A nanobody against a HicB family antitoxin

The binder covered a helical face and a neighbouring strand of a type II toxin-antitoxin system HicB family antitoxin from an Acidobacteriota bacterium. This surface mixed nonpolar side chains with acidic ones, and the sequence used may be a single domain of the protein.

Target sequence: MAVVHIEAEIPWRIRRVYGEHWVGICDPLELTVESETWADLMEDIALTLDAMLHDLLSNNELDQFLQDRGWTAHGPTDGAEAVRFDVPFIPALVQPDDSTAAFHR

Starting nanobody: QVQLVESGGGSVQAGGSLRLSCAASGSISSFFRLGWFRQAPGKEREGVAALYRRLNYTYYANSVKGRFTVSLDNAKNTVYLQMNSLKPEDTALYYCAAGRLSASAGYFDSSNDYWGQGTQVTVSA

This is the structural model for those sequences.
């Protein structure tokens, strides 16, 4: 297994919705992820970013995608067929929206 | 355990349409990725289309964009692949695949944990 490290700043707004549900929103990539726990959400975001880069690679779109955003990739270049993308992201917990304000009322 | 069973394959002339179905014998609510792969004789298996359940992202291979549509019917526990404007190069054995939510493995094996047996699609000129 080879790991490719991505250099990027990828902000995610994290909010709690209706009891125990968690939502992550990445505006630059237009992604939304929902999970039952904070830990699951962090794992799901990482899996989502890795899957997205693999899909781009499969379509020969990865290089252009990285270039358009000023992201860089570092890792093994020996043509390993099995790679995992380590994509950093910046989660920020935000205030509940109107749908989560029920506890205030 | 989950079993995936594909159906809807067959023979069709170029320009025709087929709809593949993938029925799951178990809950698919916990799967992160649901999708379709294909393998033509003498070629490696390739991804065709995938639906990511908890996000607004759908993957299509460049060779099928605009012609194929993946969708999910939660009530029937079934994933579909609508294939329009079929070409001879779409001839392949088509597999349904599902990946779990948990990614503790650290390698992309966690992307697809279950595979169907496949359904044949043959497109004649």

Nanobody residues were numbered sequentially along the chain, without an antibody scheme, and residues below belong to the binder unless marked as the target's. At the start, CDR1 and CDR3 touched the helix, CDR2 spanned helix and strand, and the framework met target N59 and E61. All structures and changes in binding came from computation, not experiment. Each step was made on, and compared with, the parent sequence, meaning the best design up to that point.

Step 1. L101I, in CDR3, ranked worse. L101 had only grazed target D44 and L47, yet the isoleucine variant could not be placed on the target with confidence. Such faint contacts did not explain why so mild a swap mattered, and leucine stayed.

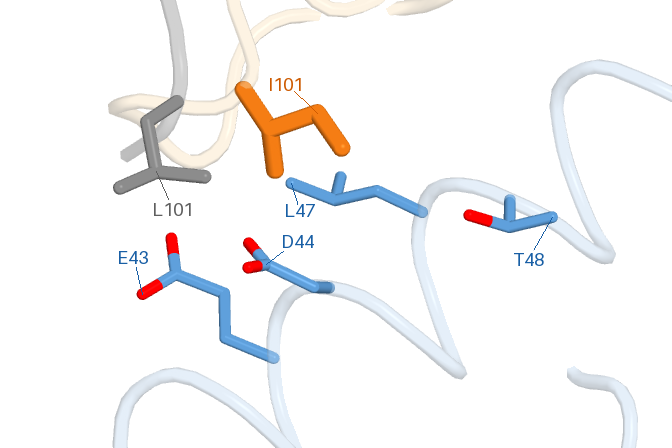
L101I beside target D44 and L47, with the old side chain gray, the new one orange and target residues blue. Dashes in these pictures mark polar contacts in a single prediction; the text follows the consensus of the predictions, so the two can differ.

Step 2. With S104G, Y107R, S110L and D113N together in CDR3, predicted binding was reduced. Y107 had brushed target R84, and the other three had made no lasting contact. Arginine near another arginine might have been unfavorable, but no reliable pose emerged to check this, and the swaps were dropped.

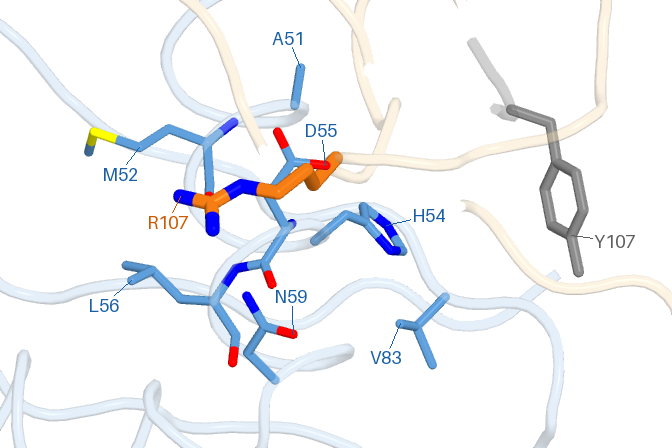
Y107R overlaid on the parent's pose, near target H54, D55 and V83.

Step 3. The pair Y57R and F108L was inferior by the score. Y57, in CDR2, had lain against target L31, M52 and D55 and hydrogen-bonded to that aspartate, while F108, in CDR3, had rested on target D50. Losing either ring could have accounted for the variant's uncertain placement.

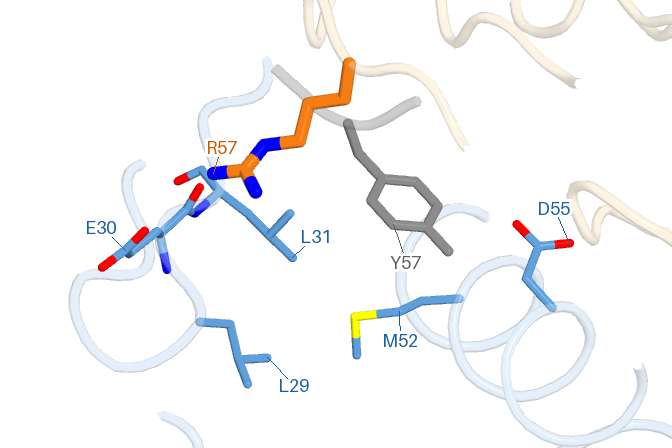
Y57R overlaid on the parent's pose, with target L31, M52 and D55.

Step 4. Y57L with F108Y ranked worse and gave no dependable pose. Leucine kept position 57 nonpolar but could not hydrogen-bond to target D55, whereas tyrosine preserved the ring that had met target D50. The change at 57 seemed the likelier cause, though it was not tested alone.

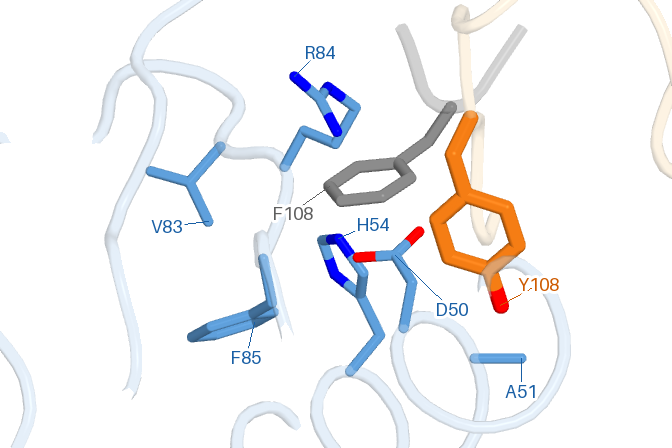
F108Y near target D50, A51 and H54.

Step 5. F32I, Y57D, L101Y and Y107I together reduced predicted binding. F32, in CDR1, had covered target L47, T48 and A51, while L101 and Y107 had been peripheral. Aspartate at 57 would have put a negative charge beside target D55, a plausible liability, but the pose was unresolved and no single swap could be blamed.

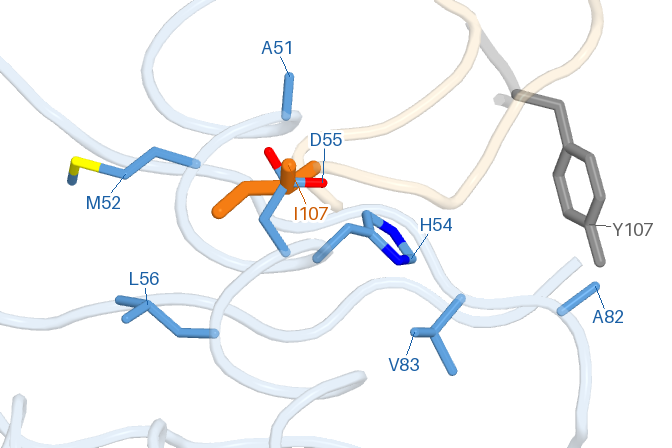
Y107I overlaid on the parent's pose, near target H54, D55 and V83.

Step 6. The modelled interface deteriorated with F32R and Y57I. Arginine brought a charge to the largely nonpolar patch around target L47 and A51, and isoleucine lacked the ring and hydroxyl that had engaged target L31, M52 and D55. No trustworthy pose was found, and the starting design remained the parent sequence.

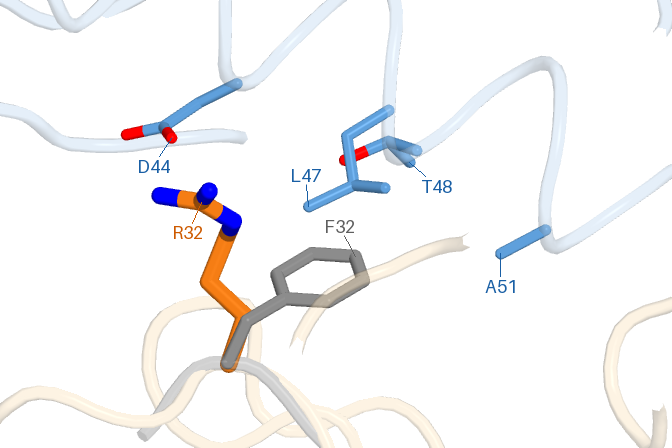
F32R overlaid on the parent's pose, facing target L47, T48 and A51.

Step 7. F108Y with S110F ranked far better. S110 had made no persistent contact, but F110 lay against target H54, a suitable partner for an aromatic ring. Y108 only skimmed target L47 and D50. The binder shifted, so that Y59 reached target L56 and hydrogen-bonded to target E61, and the G47 backbone bonded to target N59. Hydrogen bonds from N56, Y57 and Y60 to target E30, D55 and N59, respectively, were lost. The new ring at 110 may have driven the gain, but the swaps were not separated, and both were carried forward.

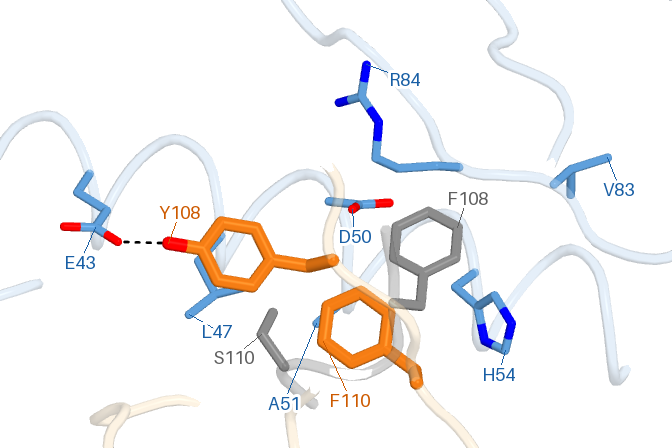
F108Y and S110F with target L47, D50 and H54.

Step 8. R33Y combined with Y59D was far inferior by the score. R33 had formed a salt bridge with target D55, and Y59 had packed against target D55 and L56 while hydrogen-bonding to target N59 and E61. Removing a positive charge and adding a negative one probably suited this acidic stretch poorly. The variant had no convincing pose and was set aside.

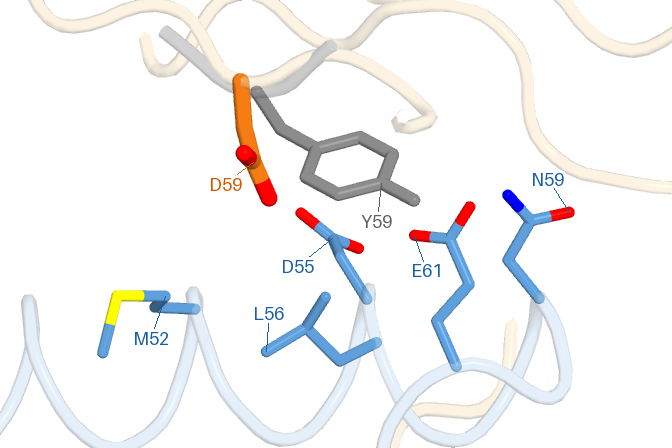
Y59D overlaid on the parent's pose, among target D55, L56, N59 and E61.

Step 9. L55G, in CDR2, improved predicted binding. Leucine had leaned on the helix at target D44, L47 and T48, whereas glycine lightly touched the strand at target T32 and V33. In the shifted pose, R54 made a backbone-to-backbone hydrogen bond with target E34, and N56 regained target L31 and the backbone of target E30. G47 lost its bond to target N59, and Y59 its contacts with target L56 and N59. Removing bulk apparently let CDR2 settle along the strand, and this became the parent sequence.

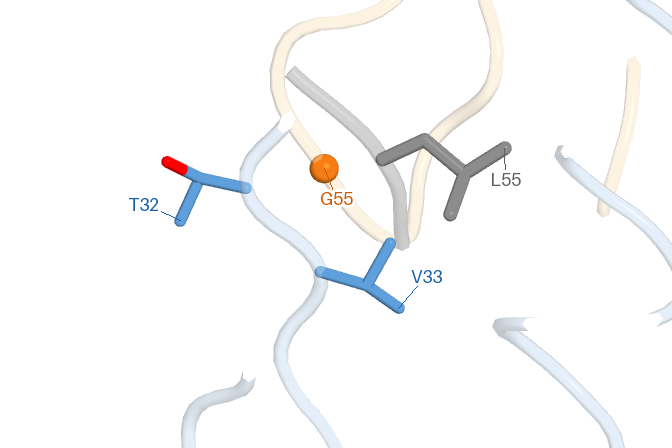
L55G beside target T32 and V33, with the parent overlaid on the variant's pose.

Step 10. F32W, R54L, Y59I and L101M together ranked far worse. R54 had contributed a salt bridge to target D44, which leucine could not reproduce. F32 and Y59 had rested on target L47 and D55, respectively, and L101 had made little contact. The missing charge pair was one possible cause, but the variant's position was too uncertain to tell.

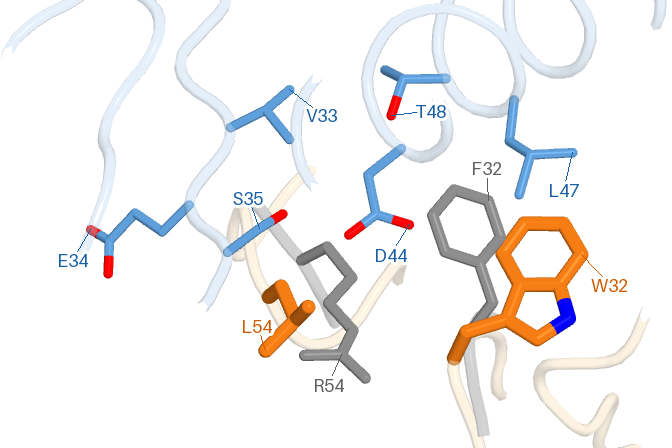
R54L and F32W overlaid on the parent's pose, near target E34, D44 and L47.

Step 11. The modelled interface improved with G55T, R100E, A103L and G106A. Threonine, small and polar, hydrogen-bonded to the backbone of target T32 and packed against target T48, linking strand and helix where glycine had scarcely made contact. L103 reached target L47 and R84, which alanine had not, while Y107 left target R84. Positions 100 and 106 made no stable contact before or after. All four swaps were kept, with their individual contributions unknown.

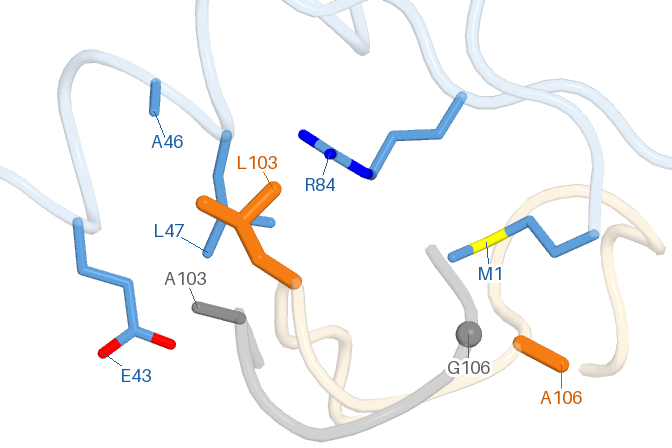
A103L and G106A near target E43, L47 and R84.

Step 12. L103G with N112Y was superior by the score. Glycine gave up the packing on target L47 and R84 and only brushed target D50, H54 and V83. Position 112 had no sustained contact in either form. As the pose moved, A105 settled against target H54, the A106 backbone hydrogen-bonded to target D55, and Y59 bonded to target N59, although N62 lost hydrogen bonds to target N59 and E61. A more flexible CDR3 may have fitted the helix more closely. Both swaps entered the parent sequence.

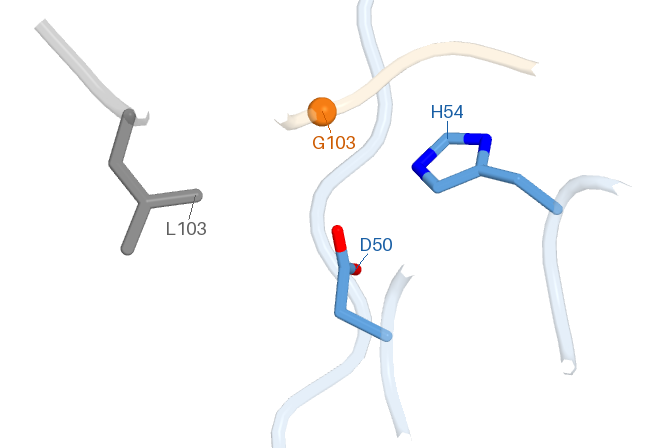
L103G near target D50 and H54, with the parent overlaid on the variant's pose.

Step 13. T55L plus A105G sharply reduced predicted binding. Leucine returned to target D44, L47 and T48 but could not make threonine's bond to the target T32 backbone, and glycine lost the contact with target H54. N56 let go of target E30 and L31, and Y52 lost its hydrogen bond to target D55. New contacts from N62 to target E61 and Y107 to target S58 evidently did not compensate. The result agreed with step 9 in disfavoring leucine at 55, though A105G may have shared the cost.

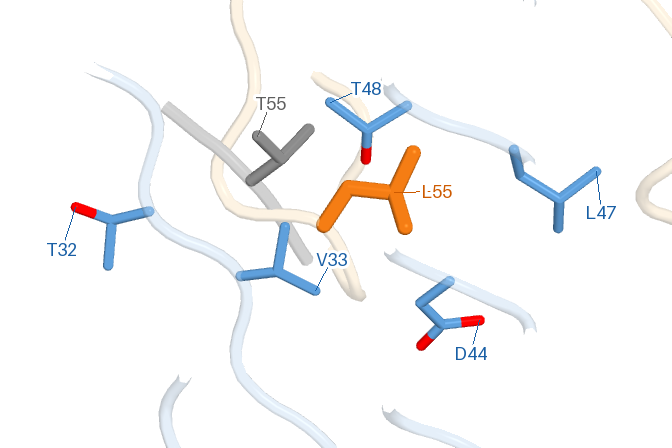
T55L among target T32, V33, D44, L47 and T48.

Step 14. Y52I, Y57F, S104D and Y107L together ranked far worse. In the parent sequence, both CDR2 tyrosines hydrogen-bonded to target D55 and packed against target A51, while S104 and Y107 were marginal contacts. Phenylalanine kept a ring at 57, but both hydroxyls were gone, which may explain why no credible pose was obtained.

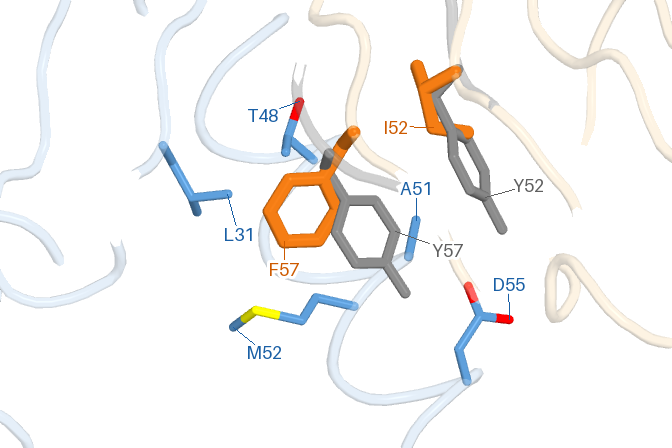
Y57F and Y52I overlaid on the parent's pose, with target L31, A51, M52 and D55.

Step 15. Y57R alone was far inferior by the score. The tyrosine had nestled among target L31, T48, A51, M52 and D55, hydrogen-bonding to the aspartate. Arginine could in principle have paired with that acid, yet the variant had no reliable placement. This isolated swap suggested that charge could not substitute for an aromatic ring in a mostly nonpolar site.

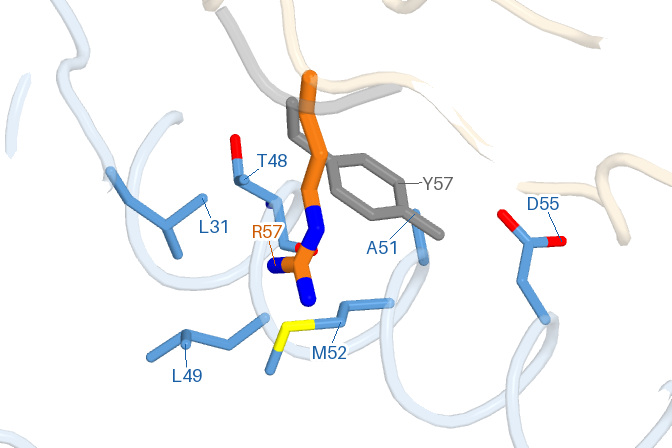
Y57R overlaid on the parent's pose, among target L31, T48, A51, M52 and D55.

Step 16. With A105R, the modelled interface deteriorated greatly. Alanine had sat against target H54, while arginine made only glancing contact with target D50 and H54. The binder shifted, breaking the A106 backbone bond to target D55 and the Y108 contact with target S58, although N62 regained bonds to target N59 and E61. The long side chain probably kept CDR3 from lying close to the helix, and alanine stayed.

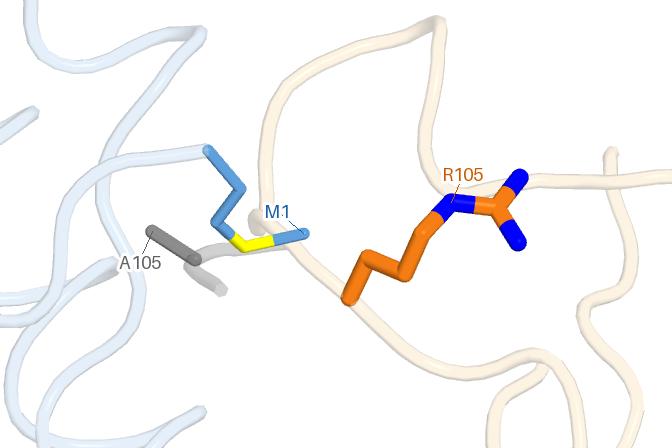
A105R near target M1, with the parent overlaid on the variant's pose.

Step 17. Y57S with S102D ranked far worse. Serine retained none of the tyrosine's contacts, and the binder adopted a different pose. In it, D102 lay against target L31 and paired its backbone with that of target T32, whereas S102 had only grazed target L47. A hydroxyl without the ring seemed unable to hold CDR2 in place, though S102D may also have encouraged the move.

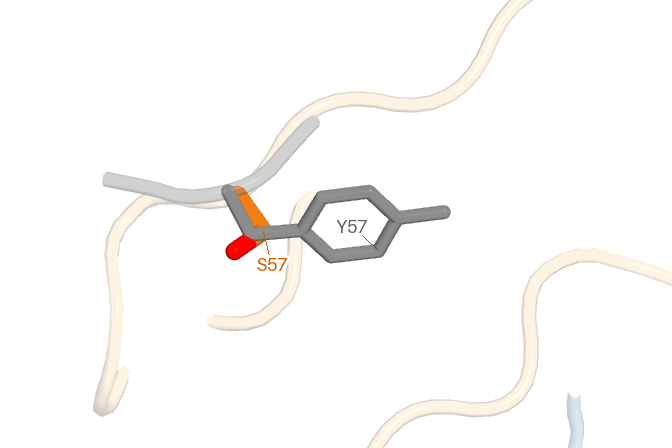
Y57S with the parent overlaid on the variant's pose and no target residue close enough to be drawn.

The best design overall was the one from step 12. It ranked far better than the start, had a confidently predicted interface, and differed by L55T, R100E, A103G, G106A, F108Y, S110F and N112Y.

Final nanobody: QVQLVESGGGSVQAGGSLRLSCAASGSISSFFRLGWFRQAPGKEREGVAALYRRTNYTYYANSVKGRFTVSLDNAKNTVYLQMNSLKPEDTALYYCAAGELSGSAAYYDFSYDYWGQGTQVTVSA

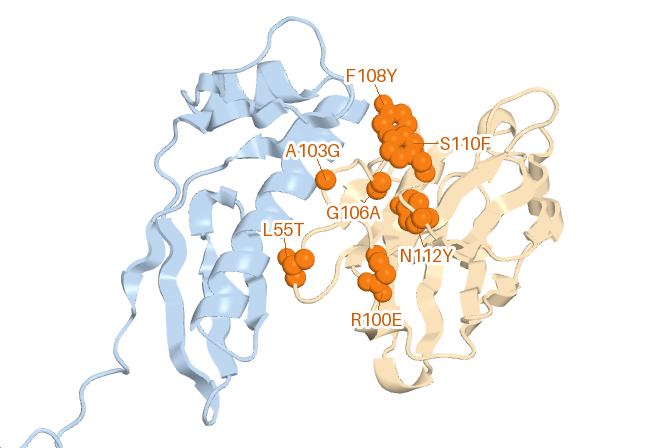
The whole final complex, with the target pale blue, the binder pale orange and side chains that differ from the start as orange spheres.

The predictions favored a binder whose CDR2 bridged the target's strand and helix. Tyrosines at 52 and 57 supplied rings for the patch around target A51 and hydrogen bonds to target D55, and every variant that replaced Y57 ranked lower. R54, a small polar T55 and N56 bonded to the strand backbone from target E30 to E34. F32 covered target L47, while Y59, Y60 and N62 held target N59 and K65 paired with target E61. In CDR3, small residues at 103, 105 and 106 accompanied a close fit to target H54 and D55, with Y108 on target S58. The models argued against leucine at 55, arginine at 57 or 105 and isoleucine at 101. Less directly, they also disfavored adding acidic side chains near target D55 or removing the tyrosines around it.